Antibody mutations against a GIY-YIG nuclease family protein

Target, a GIY-YIG nuclease family protein from Dehalococcoidia bacterium: MANVRGTYALLLILEKETAITVGKLANCSFPPGHYLYVGSALGGLPSRLRRHLRGGKRLHWHIDYLRQEAKVVEVWYLVSDERVECRWYQAAAAMPQAQVLLTGFGSTGCGCHSHLLYFASTPTFEAFRRQLGEKGLDLRKMSPGGQRSWPRPEQTA

Starting Fv, with heavy (HC) and light (LC) chains each numbered sequentially: VH: QVQLVQSGAEVKKPGASVKVSCKASGYTFNFLEMHWVRQAPGQGLEWMGWILVQFGFANYTQMFQGRVTMTRDTSISTAYMEVSRLRSDDTAVYYCARPRDDGNDLMEFEVWGKGTTVTVSS VL: QSALTQPPSASGSPGQSVTISCTGTSSDTRYMDYVSWYQQHPGKAPKLMIYEVSKRPSGVPDRFSGSKSGNTASLTVSGLQAEDEADYYCSSDLNDDTAVFGGGTKLTVL

In silico complex, binder last:
Amino acid sequence: MANVRGTYALLLILEKETAITVGKLANCSFPPGHYLYVGSALGGLPSRLRRHLRGGKRLHWHIDYLRQEAKVVEVWYLVSDERVECRWYQAAAAMPQAQVLLTGFGSTGCGCHSHLLYFASTPTFEAFRRQLGEKGLDLRKMSPGGQRSWPRPEQTA
Amino acid sequence: QVQLVQSGAEVKKPGASVKVSCKASGYTFNFLEMHWVRQAPGQGLEWMGWILVQFGFANYTQMFQGRVTMTRDTSISTAYMEVSRLRSDDTAVYYCARPRDDGNDLMEFEVWGKGTTVTVSS
Amino acid sequence: QSALTQPPSASGSPGQSVTISCTGTSSDTRYMDYVSWYQQHPGKAPKLMIYEVSKRPSGVPDRFSGSKSGNTASLTVSGLQAEDEADYYCSSDLNDDTAVFGGGTKLTVL
């Protein structure tokens, strides 16, 4: 089970406008609303999610800086050996009201503009699932306060 | 004062299940994952897995897949570990353990419960 | 999981220094980059003595020290005292998903 690979998206909420210095990338004001961050877990999906979801203060990736100010309210994920994070970004960018506030966010090593999208209103799991097409059929989500047993997420309530 | 308080000793027959509880206090329960480690009599420590408390998402070693379930109830700050289809070689002390709260992702177990002895005998 | 090898026993007299080794058995030495050490007295839970190879948690005396050379981590107990008689385990994070413990070393104070 140690090498369960996949692709994920973190849905975050930022409750108030907040100035954030994102490593060496930018220093800018982030509007309140929802943010969707797309990531790849080629080293293992469980460990990557543990890294993002525990209360950590080490700053390594661009998302770590935003994560200090915003709360993760959902995680969308797909178990797969394929590297599809740019496809996921493109699908998220096609959703209603998607905006790119900061180019180069989390996109080192791929051809995408960014891996972070801003939404003034809540993006939905079902809208994203539709944008993924046939890959969206295997998409799963989880939320804080849920009850789930690893490793069969399709049984989540 | 950070504490992990575990449920009491259990005696079970082969084929039964056991569910051990671990109540946390003195820190924000949802922010750190909970680990479980067991130790058979006269043997060393054996890591079993972890649960992301906030999301209820668990990861187990291959040896325990299909027999171990880790859950929690955030309303009472309590983690649970259940072993099903018990065998005599599941006789052990079961510990819950929490990593250091220093912002890294290393498995450096700073806080331990006192252990729950589970005895499996015919 | 025997990725970490420890001697089964060690001993020393009060006031002496004792070193306990923990050697990785894999050709991949990166998992030795962040070794932890635990002390366990009989009937008690383990206690973290050293983390990140050489760092001590608050409340652990400075006579406990850790080091690493190549594929081997070491715990040194100086100024040996009777209460140091215990089992000692090294541990490593094999990857971000799992942990492994060494087999343990019984330290006897003579």
């Amino acid at each position: 089970m140690a090498n369960v690979r996949g692709t994920y998206a973190l849905l975050l909420i930022l409750e108030k406008e907040t100035a954030i210095t994102v490593g060496k990338l930018a220093n800018c004001s982030f509007p309140p609303g929802h943010y969707l961050y797309v990531g790849s877990a080629l080293g293992g999906l469980p460990s990557r999610l543990r890294r993002h979801l525990r209360g950590g203060k080490r700053l390594h990736w661009h998302i770590d800086y935003l994560r200090q100010e915003a709360k993760v309210v959902e995680v969308w994920y797909l178990v797969s050996d394929e590297r599809v994070e740019c496809r996921w970004y493109q699908a998220a960018a096609a959703m209603p009201q998607a905006q790119v506030l900061l180019t180069g966010f989390g996109s080192t090593g791929c051809g995408c503009h960014s891996h972070l999208l801003y939404f003034a209103s809540t993006p939905t799991f079902e809208a994203f699932r539709r944008q993924l097409g046939e890959k969206g059929l295997d998409l799963r989500k989880m939320s804080p306060g849920g009850q789930r047993s690893w490793p069969r997420p399709e049984q989540t309530a | 004062q950070v504490q992990l308080v575990q449920s009491g000793a259990e005696v079970k027959k082969p084929g039964a299940s056991v569910k051990v509880s671990c109540k946390a206090s003195g820190y924000t329960f949802n922010f750190l994952e909970m680990h479980w480690v067991r130790q058979a009599p006269g043997q060393g420590l054996e890591w079993m897995g972890w649960i992301l408390v906030q999301f209820g998402f668990a990861n187990y070693t291959q040896m325990f897949q299909g027999r171990v379930t880790m859950t929690r109830d955030t309303s009472i700050s309590t983690a649970y570990m259940e072993v099903s289809r018990l065998r005599s070689d599941d006789t052990a002390v079961y510990y819950c353990a929490r990593p250091r709260d220093d912002g890294n992702d290393l498995m450096e177990f700073e806080v331990w419960g006192k252990g729950t002895t589970v005895t499996v005998s015919s | 999981q025997s990725a970490l090898t420890q001697p089964p026993s060690a001993s020393g007299s009060p006031g002496q220094s004792v070193t306990i080794s923990c050697t990785g058995t894999s050709s991949d030495t990166r998992y030795m980059d962040y070794v932890s050490w635990y002390q366990q007295h009989p009937g008690k839970a383990p206690k973290l003595m050293i983390y990140e190879v050489s760092k001590r948690p608050s409340g652990v005396p400075d006579r406990f020290s850790g080091s690493k050379s190549g594929n081997t981590a070491s715990l040194t107990v100086s100024g040996l005292q009777a209460e140091d008689e215990a089992d000692y385990y090294c541990s490593s994070d094999l990857n971000d998903d799992t942990a492994v413990f060494g087999g343990g070393t019984k330290l006897t104070v003579l």

All structures and outcomes here are computed, so statements about binding describe predicted interface quality, untested by experiment.

1. What does HC N104S do to the starting design? Prediction: The mutant ranks higher and becomes the current lead. Asparagine and serine at this CDR-H3 position both make a backbone hydrogen bond to target R54, so the local contacts do not explain the gain. Elsewhere, LC D97 trades a hydrogen bond to target S47 for a salt bridge with target R50, and LC D96 loses its backbone bond to that arginine.

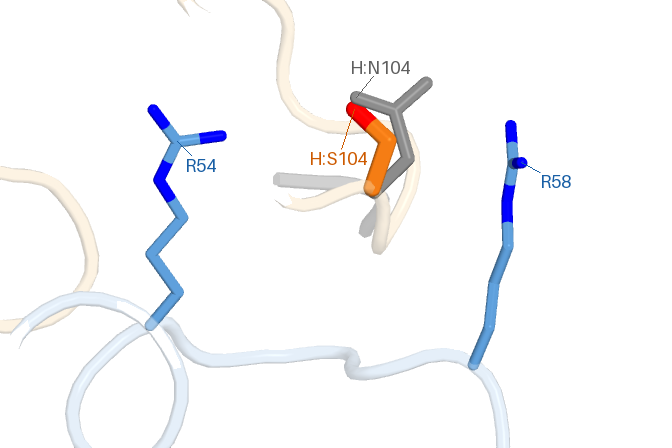
HC N104S, with the old side chain gray, the new one orange, and target R54 and R58 blue. Dashes in these pictures mark polar contacts in a single prediction; the discussion ignores those that don't recur across predictions.

2. How does HC E33I fare? Prediction: It is expected to be a far weaker binder. The CDR-H1 glutamate lies against target R50 and forms salt bridges with it and target R54. With isoleucine, no reliable pose emerges, probably because a hydrocarbon side chain cannot offset these positive charges.

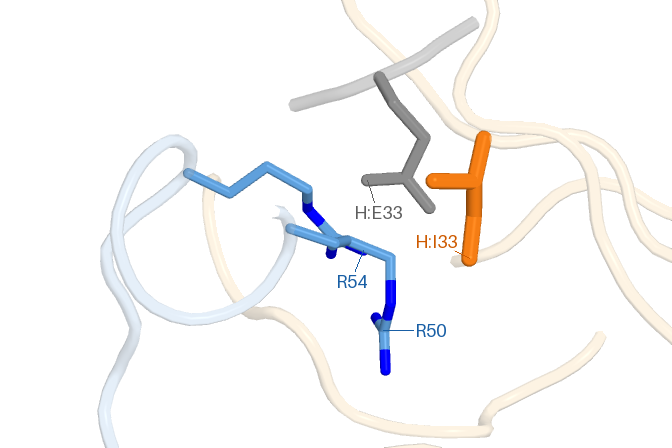
HC E33I beside target R50 and R54.

3. What follows from HC F57S + HC R100I + HC L106I? Prediction: This mutant ranks far lower. In the current lead, HC F57 rests against target M142, R148, S149 and W150, while HC R100 grazes target R54 and HC L106 makes a backbone hydrogen bond to it. The mutant cannot be placed with confidence. Serine plausibly gives up too much hydrophobic surface, but the three effects cannot be separated.

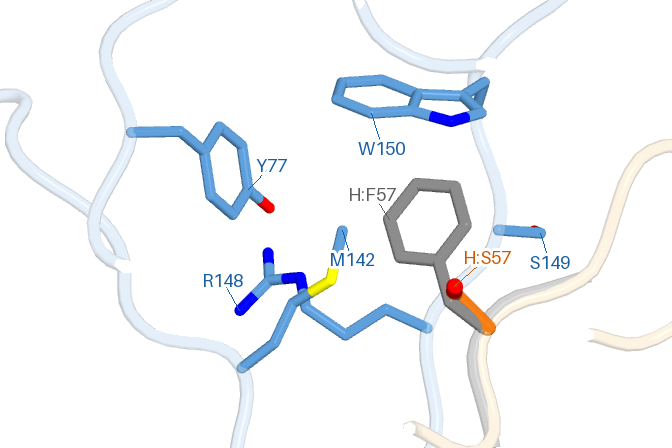
HC F57S, overlaid on the earlier pose, near target M142, R148, S149 and W150.

4. What is the effect of HC F55Y? Prediction: It is far inferior by the score. The CDR-H2 phenylalanine occupies a pocket formed by target L53, V72 to V75 and M142 to P144. Tyrosine hydrogen-bonds to the backbone of target V72 and G145, but its packing shrinks to target L53, V72 and P144. The bonds from HC G56 to target R148 and from HC R72 to target G146 also disappear. Accommodating the hydroxyl seems to unseat the ring and its loop.

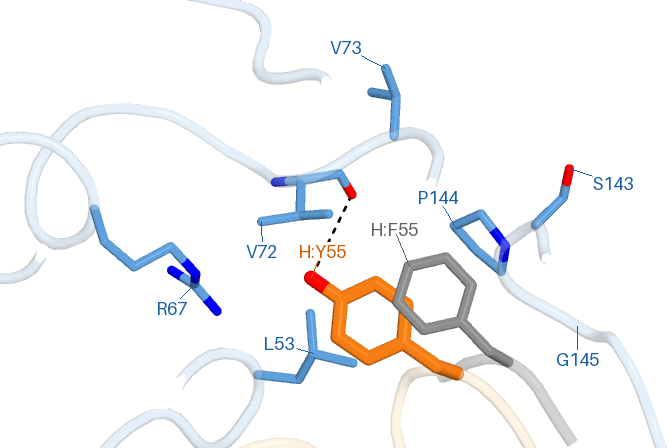
HC F55Y among target L53, V72, P144 and G145.

5. Where does HC G103D rank? Prediction: It ranks lower than the current lead. Glycine in CDR-H3 makes a main-chain hydrogen bond with target R58, whereas aspartate only brushes target R54 to K57. The pose shifts, and HC F31 loses its hold on target G55. Even beside basic residues, glycine's small size or flexibility may matter more than an added negative charge.

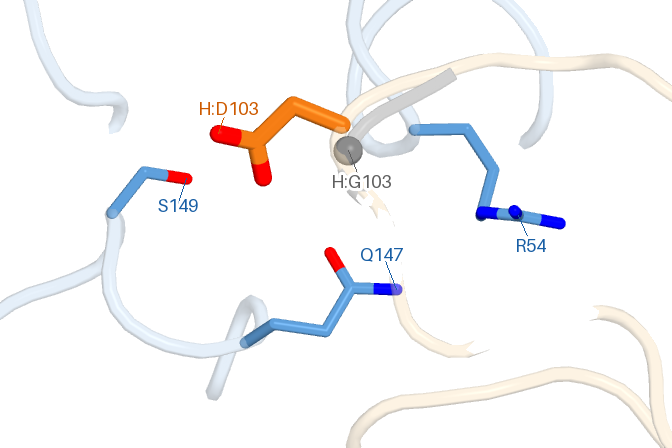
HC G103D, with the old binder overlaid on the new pose, and target R54, Q147 and S149.

6. How does HC F55M compare? Prediction: A weaker binder is expected. Methionine still reaches target L53, E74 and M142 to P144, but misses target V72, V73 and V75. HC Q54 gains a hydrogen bond to target R67, while HC G56 and HC R72 lose theirs to the target. A thin, flexible chain probably fills this pocket less well than a flat ring.

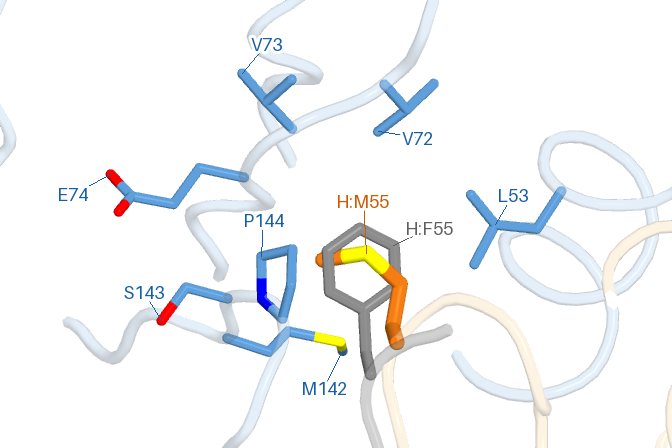
HC F55M among target L53, V72, E74, M142 and P144.

7. What happens with HC F57V + HC M107E + LC L94W? Prediction: The combination is far inferior by the score. Beforehand, HC F57 covers the patch around target M142 and W150, HC M107 leans on target R50, and LC L94 has no lasting contact. The mutant has no dependable pose, so the contacts cannot show which mutation is responsible.

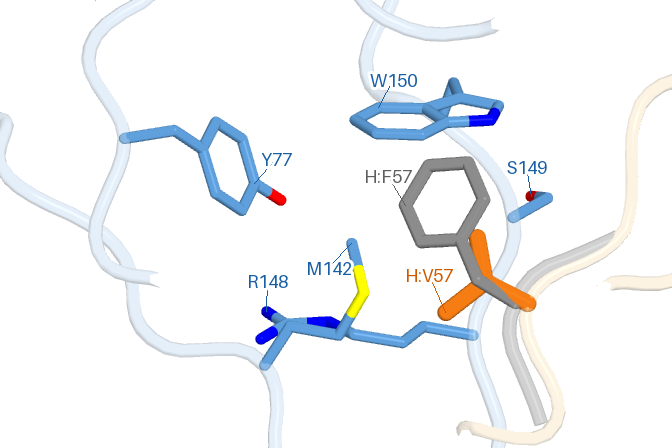
HC F57V near target Y77, M142, R148 and W150.

8. What about HC R100W + LC E52D + LC D93Q? Prediction: This mutant ranks far lower. In the current lead, LC E52 forms a salt bridge with target R58, HC R100 skims target R54, and LC D93 has no regular target partner. No convincing complex is modelled afterwards. The shorter acid might not reach its arginine, or tryptophan might distort CDR-H3, but neither is tested alone.

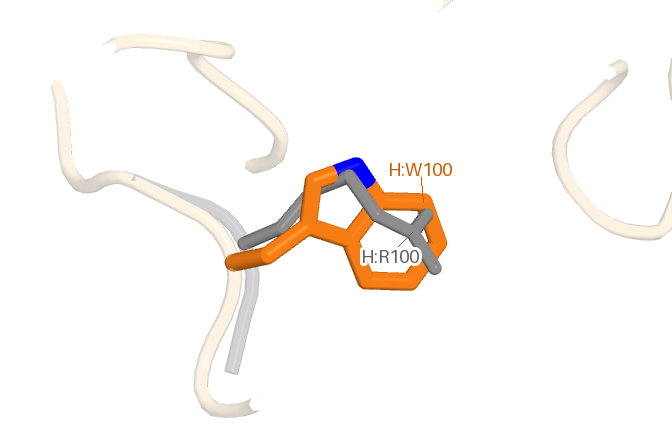
HC R100W, overlaid on the earlier pose, with no target residue near enough to draw.

9. How does HC S104Y turn out? Prediction: It is inferior by the score. Tyrosine keeps the backbone hydrogen bond to target R54 and adds packing against target R51, R58 and H60. However, HC G56 loses its main-chain bond with target R148. The bulky ring may gain local contact at the expense of fit elsewhere.

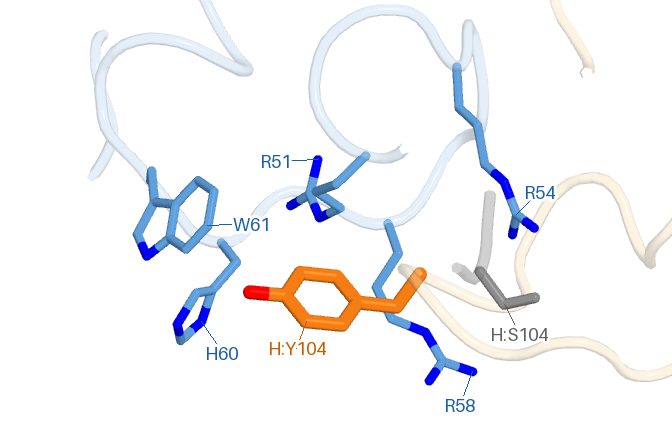
HC S104Y beside target R51, R54, R58 and H60.

10. What comes of HC F55W + HC D102L + HC M107D? Prediction: The mutant is expected to be a stronger binder and becomes the current lead. Tryptophan touches the same pocket residues as phenylalanine. HC D107 replaces methionine's packing against target R50 with salt bridges to target R50 and R54, while leucine at HC 102 gives up a salt bridge and backbone bond to target R58. The pose shifts, bringing HC F57 against target P46 and L49 and parting HC F31 from target G55. The larger ring and new charge pairing may outweigh the losses, though neither can be credited individually.

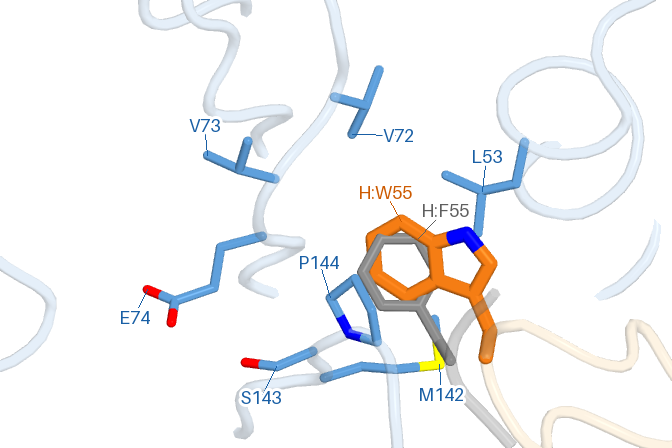
HC F55W among target L53, V72, E74, M142 and P144.

11. Where does HC F57I + HC L106E + LC D33N stand? Prediction: It is superior by the score, and all three mutations join the current lead. Isoleucine stays against target M142 and W150 but leaves target P46, L49 and R50. HC 106 loses its faint contact with target R54 and R58, and LC 33 has no steady contact before or after. Meanwhile, HC F31 regains its bond with target G55, HC E33 settles against target R50, and HC W50 meets target P46. The benefit may come from this reseating of other residues.

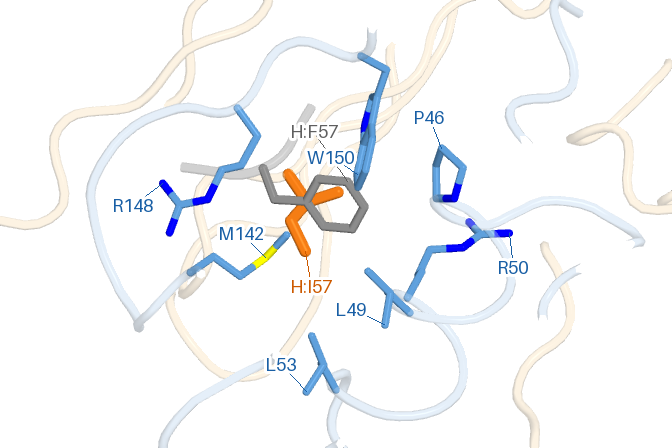
HC F57I near target P46, L49, R50, M142 and W150.

12. What does HC P99E + HC G103Q + LC N95D do? Prediction: It ranks lower. HC E99 turns proline's glancing contact with target R54 into a salt bridge, and the previously unengaged LC 95 now pairs with target R58. But HC Q103 loses glycine's backbone bond to target R58, and the bonds from HC F31 to target G55 and HC H35 to target R50 vanish. Extra salt bridges apparently do not make up for the disturbed hydrogen bonding.

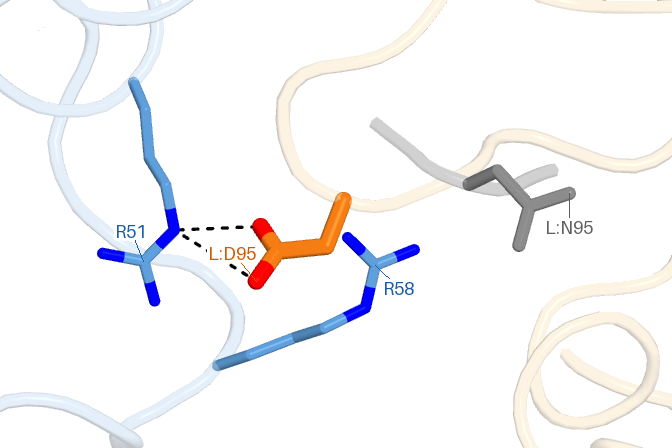
LC N95D, with the old binder overlaid on the new pose, near target R51 and R58.

13. How does HC W50F + HC I57L + LC E52R perform? Prediction: It is expected to be a far weaker binder. The smaller ring at HC 50 keeps target R50 but loses target P46, and leucine at HC 57 keeps target W150 but loses target M142. Reversing the charge at LC 52 removes the salt bridge with target R58, and the pose shifts. Both thinner packing and charge repulsion could contribute.

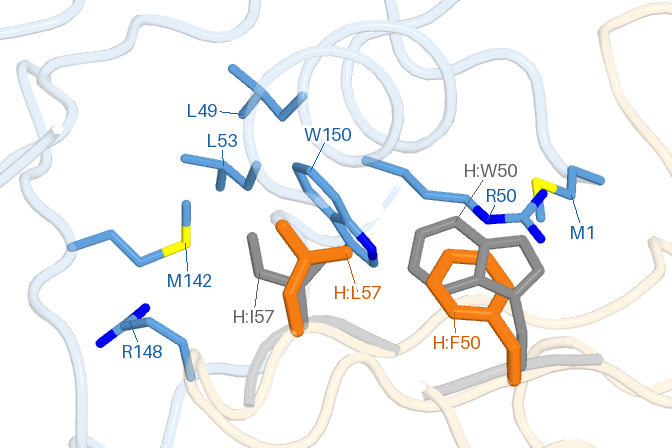
HC I57L and HC W50F with target L49, R50, M142 and W150.

14. What results from HC W50Q + HC S104Y + HC D105Q? Prediction: By the score, it is far inferior. The mutations remove the ring lying against target P46 and R50 and the acid paired with target R51, and no trustworthy pose remains. HC S104Y, at a position bonded to target R54, was unfavorable alone in an earlier lead, but its share here is unknown.

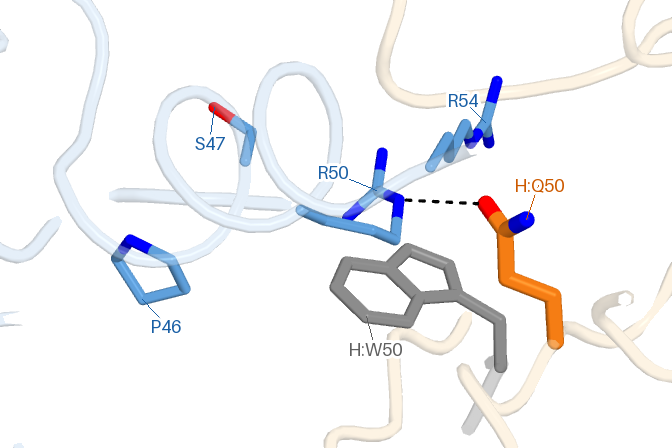
HC W50Q beside target P46, S47, R50 and R54.

15. How does HC F31Y + HC R100K + HC D107E compare? Prediction: It ranks about level, and the current lead stays. Tyrosine preserves the contacts with target G55 and G56 and adds a hydrogen bond to the latter's backbone. Lysine retains the backbone bond to target R54, and glutamate the salt bridge with target R50. These conservative swaps seem tolerated because they preserve each residue's role.

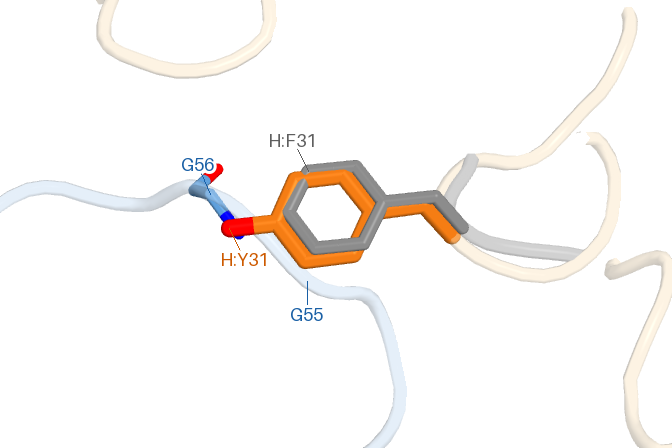
HC F31Y next to target G55 and G56.

16. What is the outcome of HC L52I + HC N59V + HC G103A? Prediction: The mutant ranks lower. Leucine at HC 52 spans target R50, L53 and R54, whereas isoleucine reaches only the first. Valine at HC 59 keeps target P46 but loses target M1, and HC H35 loses its bond to target R50. Alanine preserves the backbone bond to target R58, so the CDR-H2 changes are the likelier cause, although none is isolated.

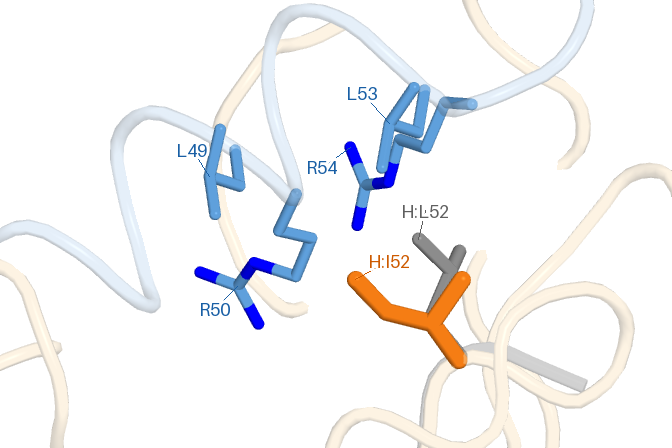
HC L52I near target L49, R50, L53 and R54.

The best design overall is mutant 11, which ranks far higher than the start and has a confidently predicted interface. It carries HC F55W + HC F57I + HC D102L + HC N104S + HC L106E + HC M107D + LC D33N.

Final sequence: VH: QVQLVQSGAEVKKPGASVKVSCKASGYTFNFLEMHWVRQAPGQGLEWMGWILVQWGIANYTQMFQGRVTMTRDTSISTAYMEVSRLRSDDTAVYYCARPRDLGSDEDEFEVWGKGTTVTVSS VL: QSALTQPPSASGSPGQSVTISCTGTSSDTRYMNYVSWYQQHPGKAPKLMIYEVSKRPSGVPDRFSGSKSGNTASLTVSGLQAEDEADYYCSSDLNDDTAVFGGGTKLTVL

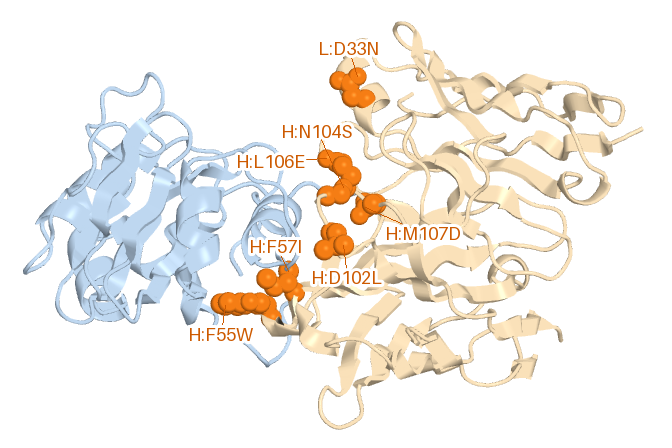
The whole final complex, with the target pale blue, the binder pale orange, and side chains that differ from the start as orange spheres.

The predictions favor a binder that meets this target's arginines with well-placed acids: HC E33 at target R50 and R54, HC D105 at target R51, aspartate or glutamate at HC 107 for target R50, and LC E52 at target R58. Of these, only HC E33 is tested alone.

They also favor close hydrophobic packing from CDR-H2. HC 55 suits phenylalanine or tryptophan in the pocket around target L53, V72 and P144, and HC 57 suits isoleucine or phenylalanine against target M142 and W150. HC W50 and HC L52 cover the target helix around R50. Backbone hydrogen bonds complete the site, with an aromatic residue at HC 31, glycine at HC 56 and HC 103, and a small serine at HC 104.

The predictions disfavor replacing HC E33 with a nonpolar residue, tyrosine or methionine at HC 55, aspartate at HC 103, and tyrosine at HC 104. More tentatively, combined mutants argue against a smaller residue at HC 50, serine, valine or leucine at HC 57, and a positive charge at LC 52. A new salt bridge or hydrogen bond does not ensure a predicted gain when the rest of the interface must rearrange to allow it.